# Side-chain changes in a nanobody against UPF0235 protein EF812_04715

## The starting design

The starting design is a 118-residue nanobody (VHH) modelled against the UPF0235 protein EF812_04715 from Methanosarcinales, with all three complementarity-determining regions (CDRs) at the interface.

Target sequence: MSLSNALHTIHDGVCIDVDVNAGAKFFQIQGYNQWRKRIEVRVSSVPQKGLANKELMVEFSTLFNVPLQKISICSGSTASKKSIKIHNISIDKVLRIVEDILHDG

Starting design: EVQLVESGGGVVQPGRSLRLSCAASGFTFRFFPMHWVRQAPGKGLEWIGNIYISGLAIYNPSLKSLVTISRDDSTNTLYLQMNSLRAEDTAIYYCARARSKSEELSYWGKGTLVTVSS

Co-folded model of the target and the binder:
Amino acid sequence: MSLSNALHTIHDGVCIDVDVNAGAKFFQIQGYNQWRKRIEVRVSSVPQKGLANKELMVEFSTLFNVPLQKISICSGSTASKKSIKIHNISIDKVLRIVEDILHDG
Amino acid sequence: EVQLVESGGGVVQPGRSLRLSCAASGFTFRFFPMHWVRQAPGKGLEWIGNIYISGLAIYNPSLKSLVTISRDDSTNTLYLQMNSLRAEDTAIYYCARARSKSEELSYWGKGTLVTVSS
Repeated sequence: MSLSNALHTIHDGVCIDVDVNAGAKFFQIQGYNQWRKRIEVRVSSVPQKGLANKELMVEFSTLFNVPLQKISICSGSTASKKSIKIHNISIDKVLRIVEDILHDG
Repeated sequence: EVQLVESGGGVVQPGRSLRLSCAASGFTFRFFPMHWVRQAPGKGLEWIGNIYISGLAIYNPSLKSLVTISRDDSTNTLYLQMNSLRAEDTAIYYCARARSKSEELSYWGKGTLVTVSS
């Protein structure tokens, strides 16, 4: 329920608020920060502009089964706090997938 | 419960190739990065590499030219292809997964023994 506060319906999809930590060992949706209302994500790319964004979009494309061209960084492209727009997906599907991951599969 | 079962080990001659499999169950396989790790006799654990949910594989630099990791999400199976095997590649090979919210590998298979011997 509180996880849904990081998810926002848009015209034909979902905007996901994330907090990204670069330089991790591997890509991982790690948790939910209830005070920041953001899904915590680790990426393995070094903290350089563009690398983390590319990794994030590629991994989200696979995770949510949405073509990469339907995914964009709608805010925070140079910051750890980012918002990611995903078209052609319901908020309920995004919520279910993230909850499954956070409950250890 | 999370279960990982490796297979495909055995005795092989130097210079040959071998493909190992890891059958996964008890979790939604396609949502998790997976890892291969090995342990040679009398040695510590050596990380071989991992594979992301996207299929991108990252390898231990010392093993990069010898191994390829792949996954088949339709069969919940992780693979390790090893080429040009040497005696020093003799080891127990494990597949592993991190627990959610951790980078620590917490779920392990029993391993499969590969012996490279003439």

Residues are numbered sequentially along each chain, not by an antibody scheme. All structures and binding effects are computed, not measured.

In CDR1, binder Phe31 lies on a hydrophobic patch formed by target Leu63, Ile97 and Ile101. CDR2 meets the target helix bearing Glu59 and Thr62. CDR3 surrounds target Asp104 with polar groups and extends to target Lys25, Gln28 and Arg42. Target Phe26 touches residues from every CDR.

## Trial 1: R30P

R30P is predicted to bind far more weakly than the starting design. Binder Arg30, in CDR1, hydrogen-bonds to the backbone of target Leu63, whereas the proline variant cannot be placed reliably. Proline cannot donate that bond and restricts the loop backbone, and either effect could contribute.

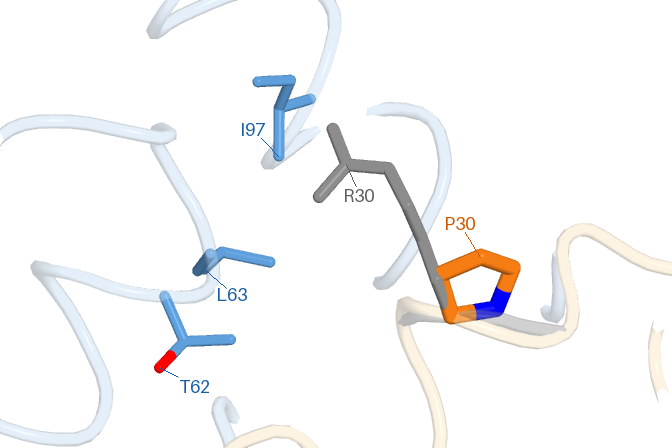
R30P laid onto the earlier pose, with the old side chain gray, the new one orange, and target Thr62, Leu63 and Ile97 blue. Only one of the repeated predictions is pictured each time, with dashes for its possible hydrogen bonds; only those that persist from model to model count as bonds in the text.

## Trial 2: I58N

I58N appears to improve predicted binding and is carried forward. Neither isoleucine nor asparagine at this CDR2 position keeps a steady contact with the target, so the contacts do not explain the gain.

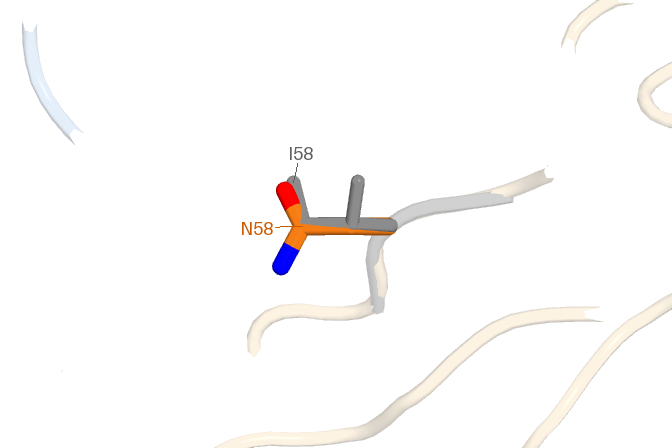
I58N, with no target residue close enough to be drawn.

## Trial 3: P33L and S100G

In models of the complex, the P33L and S100G variant binds far less favorably than the best design so far. Binder Pro33 rests against target Phe26, and binder Ser100 hydrogen-bonds to target Ile101 and Asp104. The variant has no dependable binding geometry. Leucine may crowd its site, while glycine removes a hydroxyl and may loosen CDR3, but the effects cannot be separated.

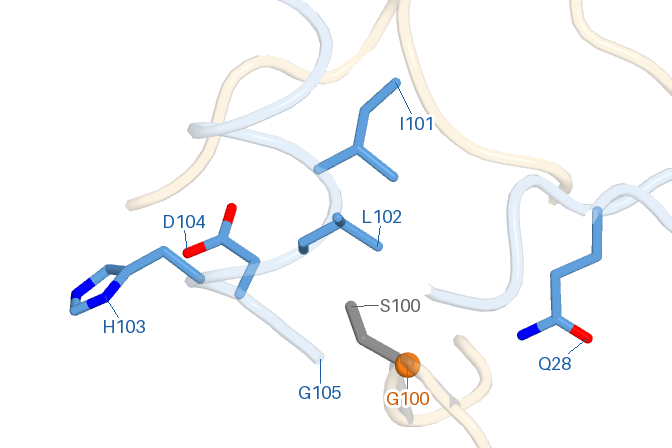
S100G near target Gln28, Ile101, Leu102 and Asp104.

## Trial 4: R97Y and E103I

With R97Y and E103I, predicted affinity falls sharply. In CDR3, Arg97 forms a salt bridge with target Asp104, as Glu103 does with target Arg42. Neither replacement carries a charge, and the variant's placement is uncertain. Lost charge pairing is a plausible cause, though neither change can be singled out.

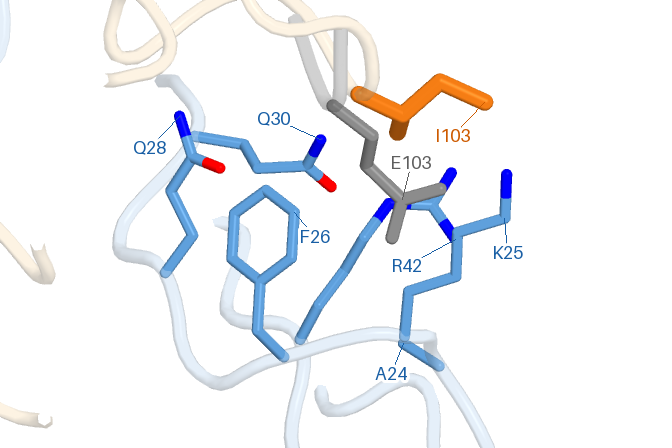
E103I near target Lys25, Phe26, Gln28 and Arg42.

## Trial 5: S54T

S54T is expected to weaken binding greatly. Binder Ser54 hydrogen-bonds to target Glu59 through its backbone and hydroxyl, whereas threonine only leans against target Val58, Glu59 and Thr62. Binder Tyr52 and Ile53 also lose their packing with that glutamate, which suggests that the added methyl group shifts CDR2 on the helix.

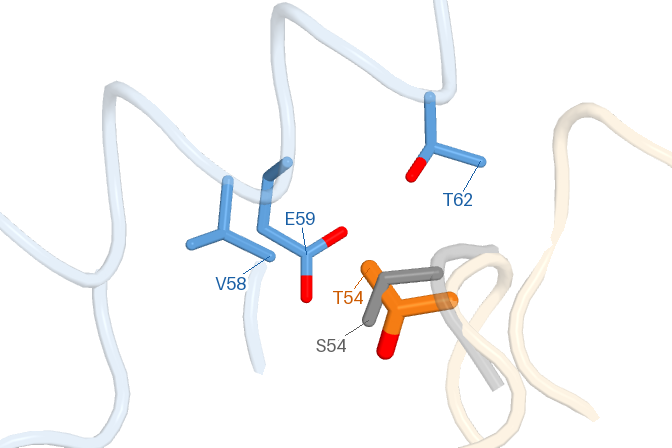
S54T beside target Val58, Glu59 and Thr62.

## Trial 6: Y107N

Once Y107N is made, the binder is predicted to grip the target far more loosely. Binder Tyr107 lies against target Asp104 and hydrogen-bonds to it, while the shorter asparagine makes no lasting contact. Binder Phe27, Phe32 and Pro33 also lose contacts, so the tyrosine may help seat CDR1.

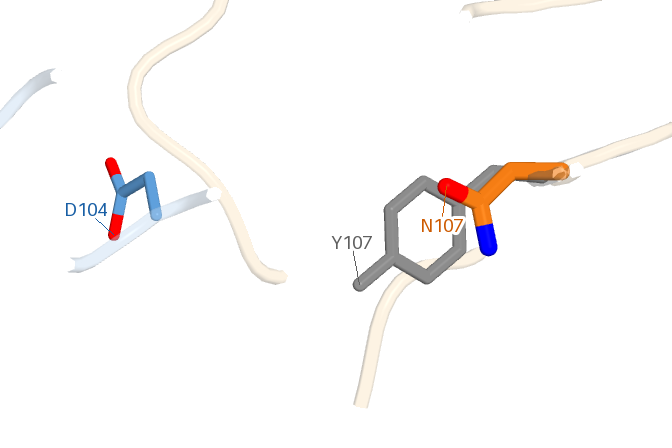
Y107N beside target Asp104.

## Trial 7: E103Q

Against the best design so far, E103Q gives far stronger computed binding, and it is carried forward with I58N. Binder Glu103 hydrogen-bonds to the backbone of target Lys25 and pairs with target Arg42. Glutamine keeps the backbone bond and adds hydrogen bonds to target Gln28 and the backbone of target Phe26.

An amide can donate hydrogen bonds as well as accept them, which probably suits this stretch of exposed backbone. The gain comes despite the loss of the salt bridge to target Arg42 and of the one between binder Arg99 and target Asp104.

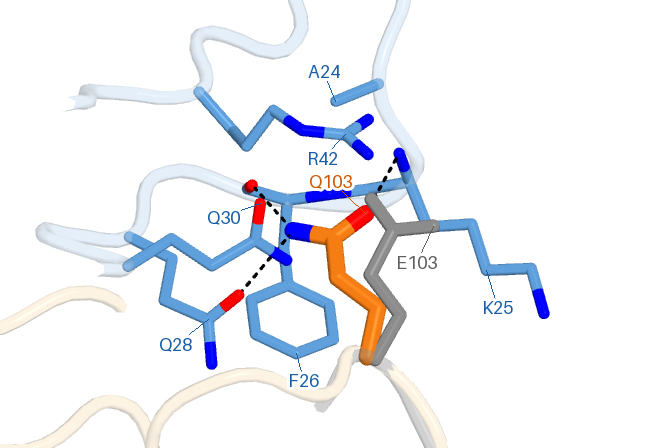
E103Q among target Lys25, Phe26, Gln28 and Arg42.

## Trial 8: S54T on the Gln103 design

S54T appears to impair predicted binding severely in this background too. The hydrogen bonds from binder Ser54 to target Glu59 are again at stake, and this time the variant settles into no clear pose. The altered CDR3 does not seem to make threonine easier to accommodate.

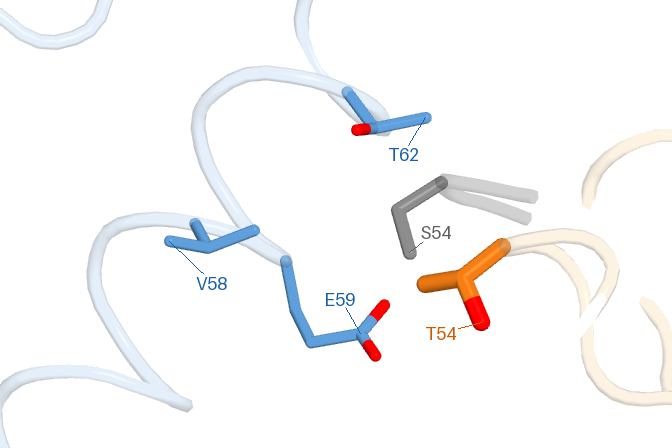
S54T with target Val58, Glu59 and Thr62.

## Trial 9: Q103D

The modelled Q103D variant binds less favorably than the best design so far. Aspartate touches target Phe26 and restores the salt bridge to target Arg42, and binder Arg99 pairs with target Asp104 again. However, the hydrogen bonds to target Lys25, Phe26 and Gln28 disappear. They seem to be worth more here than charge pairing.

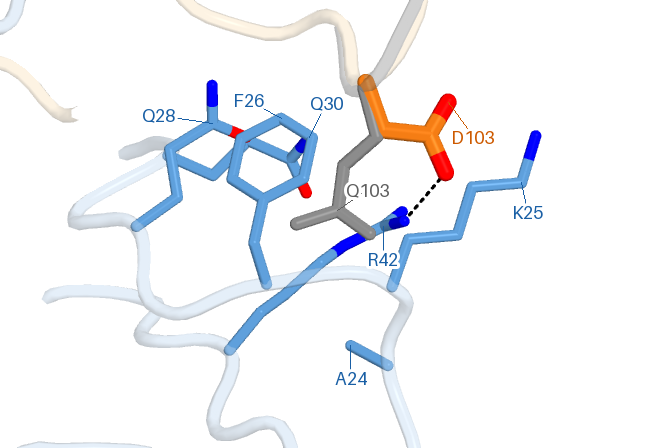
Q103D among target Lys25, Phe26, Gln28 and Arg42.

## Trial 10: S100T

With S100T, predicted affinity stays about level, and the change is not kept. Threonine preserves most of the serine's hydrogen bonding to target Ile101 and Asp104 and adds contact with target Gln30. Binder Phe27 and Phe32 lose contacts at the target's C-terminal end, so gains and losses may cancel.

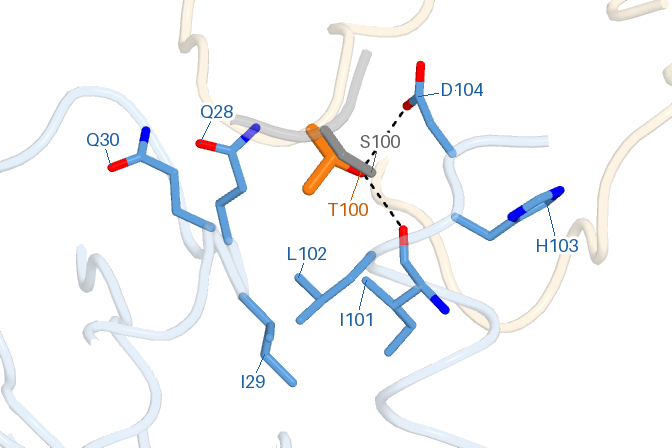
S100T near target Gln30, Ile101, Leu102 and Asp104.

## Trial 11: F32R

F32R is expected to leave binding about as it is, and it is not carried forward. Binder Phe32 lies against target Ile101, Asp104 and Gly105. Arginine keeps the isoleucine contact, bonds to the nearby backbone and forms a salt bridge with target Asp100. Binder Ser100 and Tyr107 lose some hydrogen bonding to target Asp104, which may offset these additions.

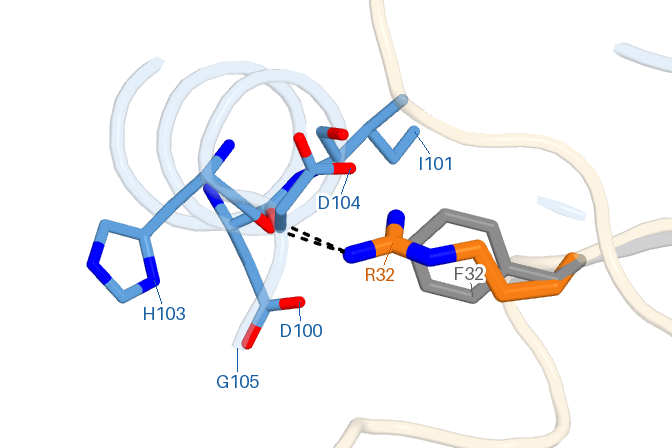
F32R near target Asp100, Ile101, His103 and Asp104.

## Trial 12: Q103W

Once Q103W is made, the predicted grip is far looser than that of the best design so far. Binder Gln103 bonds to target Lys25, Phe26 and Gln28, whereas the tryptophan variant has no reliable placement. The rigid indole is probably too bulky and cannot reproduce the amide's bonding pattern.

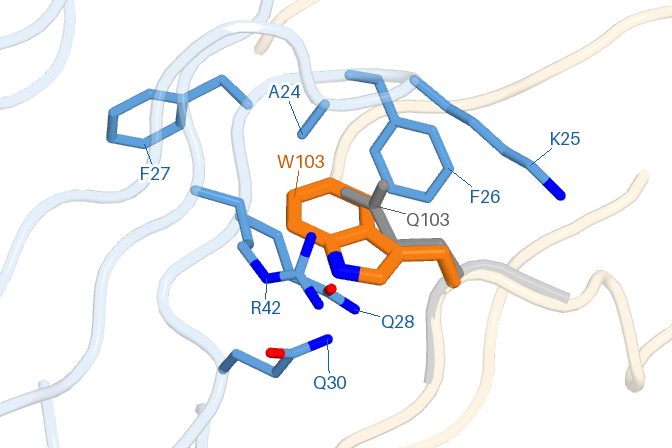
Q103W laid onto the earlier pose, near target Lys25, Phe26, Gln28 and Arg42.

## Trial 13: F31G and Y52L

F31G with Y52L gives far weaker computed binding than the best design so far. Where binder Phe31 covers the hydrophobic patch, glycine only grazes target Leu63 and Ile101. Binder Leu52 still meets target Glu59 but lacks the tyrosine's contacts with target Phe26, Phe27 and Ser44. New contacts from binder Ile53 and Ser100 apparently do not compensate, and either change could dominate the loss.

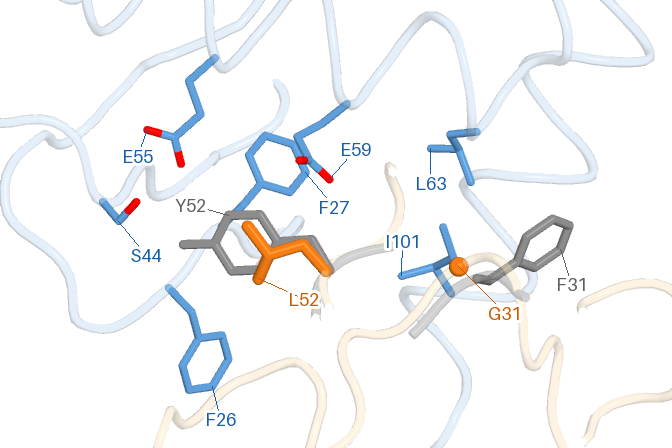
F31G and Y52L with target Phe26, Phe27, Ser44, Glu59, Leu63 and Ile101.

## Trial 14: R30Y and S54T

R30Y with S54T appears to impair modelled binding greatly. The replaced residues hydrogen-bond to target Leu63 and Glu59, respectively, and the variant's pose is too uncertain to assign new contacts. S54T alone is already very costly in this background, so the result says little about tyrosine at binder position 30.

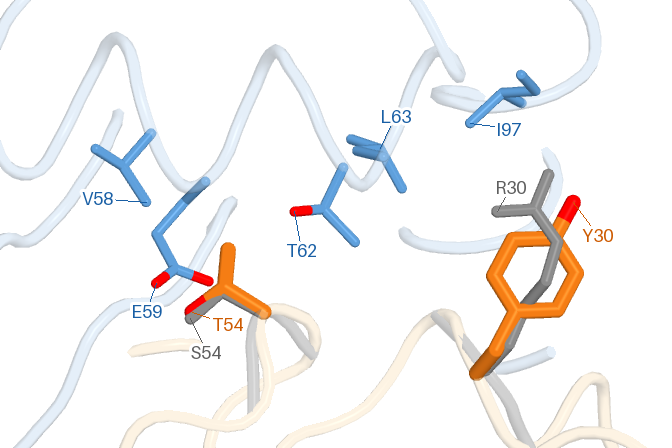
R30Y and S54T laid onto the earlier pose, near target Glu59, Thr62 and Leu63.

## Trial 15: Q103I

In the modelled complex, the Q103I variant binds far less favorably. Isoleucine retains contact with target Phe26 but none of the glutamine's hydrogen bonds. Hydrophobic contact alone seems insufficient at this polar site.

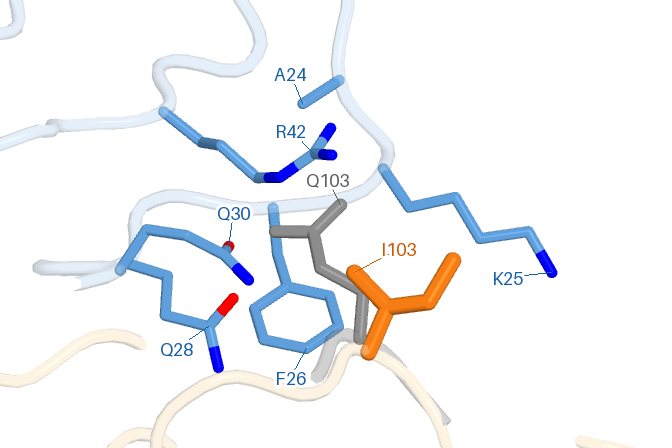
Q103I among target Lys25, Phe26, Gln28 and Arg42.

## Trial 16: Y52R and S54T

With Y52R and S54T, predicted affinity rises, and both changes are carried forward. Binder Arg52 gives up the tyrosine's contacts with target Phe26 and Phe27, keeps a hydrogen bond to target Ser44, and forms salt bridges with target Glu55 and Glu59. Binder Thr54 rests against target Glu59 and Thr62 without the serine's hydrogen bonds.

This variant differs from that of trial 8 only by Y52R, so arginine accounts for the reversal. It may supply the polar partner that target Glu59 loses with the serine. Y52R is not tested alone, so whether threonine helps beside it is unknown.

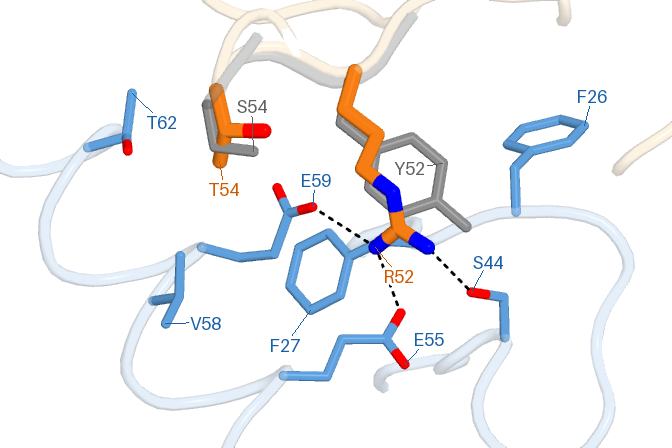
Y52R and S54T with target Phe26, Ser44, Glu55, Glu59 and Thr62.

## Trial 17: I53Y

I53Y is expected to weaken binding greatly. Binder Ile53 sits against target Thr62 and Leu63, and tyrosine keeps these contacts while also reaching target Phe27 and Glu59. The contacts do not explain the loss, although the larger ring may fit with strain.

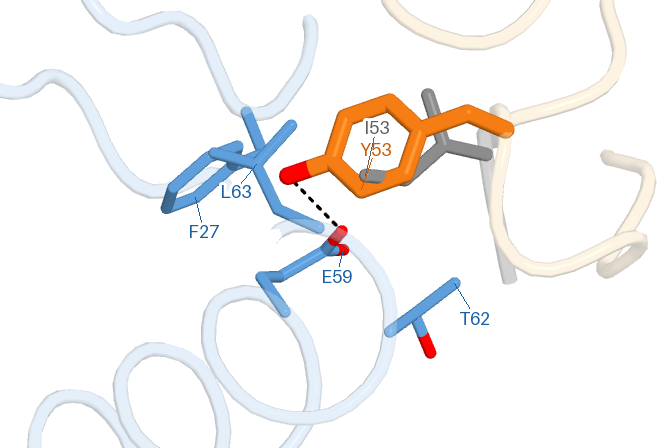
I53Y beside target Phe27, Glu59, Thr62 and Leu63.

## Trial 18: N50E

Once N50E is made, the binder is predicted to hold the target more loosely. Binder Asn50 only brushes target Lys25 and Phe26, and glutamate keeps just a faint contact with the latter. These marginal contacts explain little, though an unpaired charge at the interface could be costly.

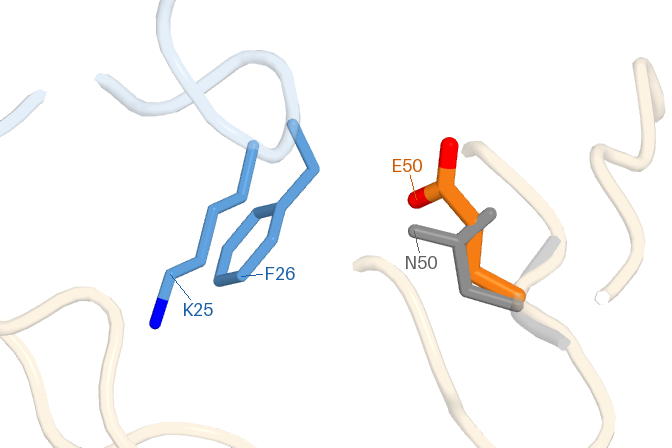
N50E near target Lys25 and Phe26.

## The final design: Y52R, S54T, I58N and E103Q

The best design overall is that of trial 16. It is predicted to bind far better than the starting design, and its interface is modelled with confidence.

Final design: EVQLVESGGGVVQPGRSLRLSCAASGFTFRFFPMHWVRQAPGKGLEWIGNIRITGLANYNPSLKSLVTISRDDSTNTLYLQMNSLRAEDTAIYYCARARSKSQELSYWGKGTLVTVSS

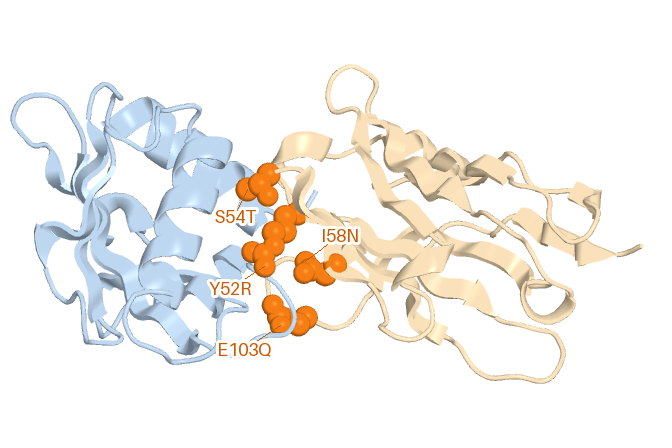
The whole final complex, with the target pale blue, the binder pale orange and the side chains that differ from the start as orange spheres.

## What this target wants from a binder

The predictions favor glutamine at binder position 103, where a neutral amide bonds to target Gln28 and the backbone of target Lys25 and Phe26. Acidic, aliphatic and bulky aromatic residues all fare worse there. They also favor a polar partner for target Glu59, best provided here by binder Arg52 alongside Thr54. Asparagine is preferred to isoleucine at binder position 58, for reasons the contacts leave open.

Around target Asp104, the favored design keeps binder Arg97, Arg99 and Tyr107, with a small hydroxyl-bearing residue at position 100. On the helical surface around target Leu63, it keeps binder Arg30 for backbone bonding and Phe31 and Ile53 for hydrophobic contact. Binder Phe31 and Arg97 are tested only in paired changes, and Arg99 not at all. Binder position 32 accepts phenylalanine or arginine about equally.

In the binder, the predictions argue against proline at position 30, glutamate at 50, tyrosine at 53, asparagine at 107, and threonine at 54 while 52 remains tyrosine. Extra contacts or salt bridges do not reliably improve predicted binding, and the value of a side chain depends on what its neighbors already provide.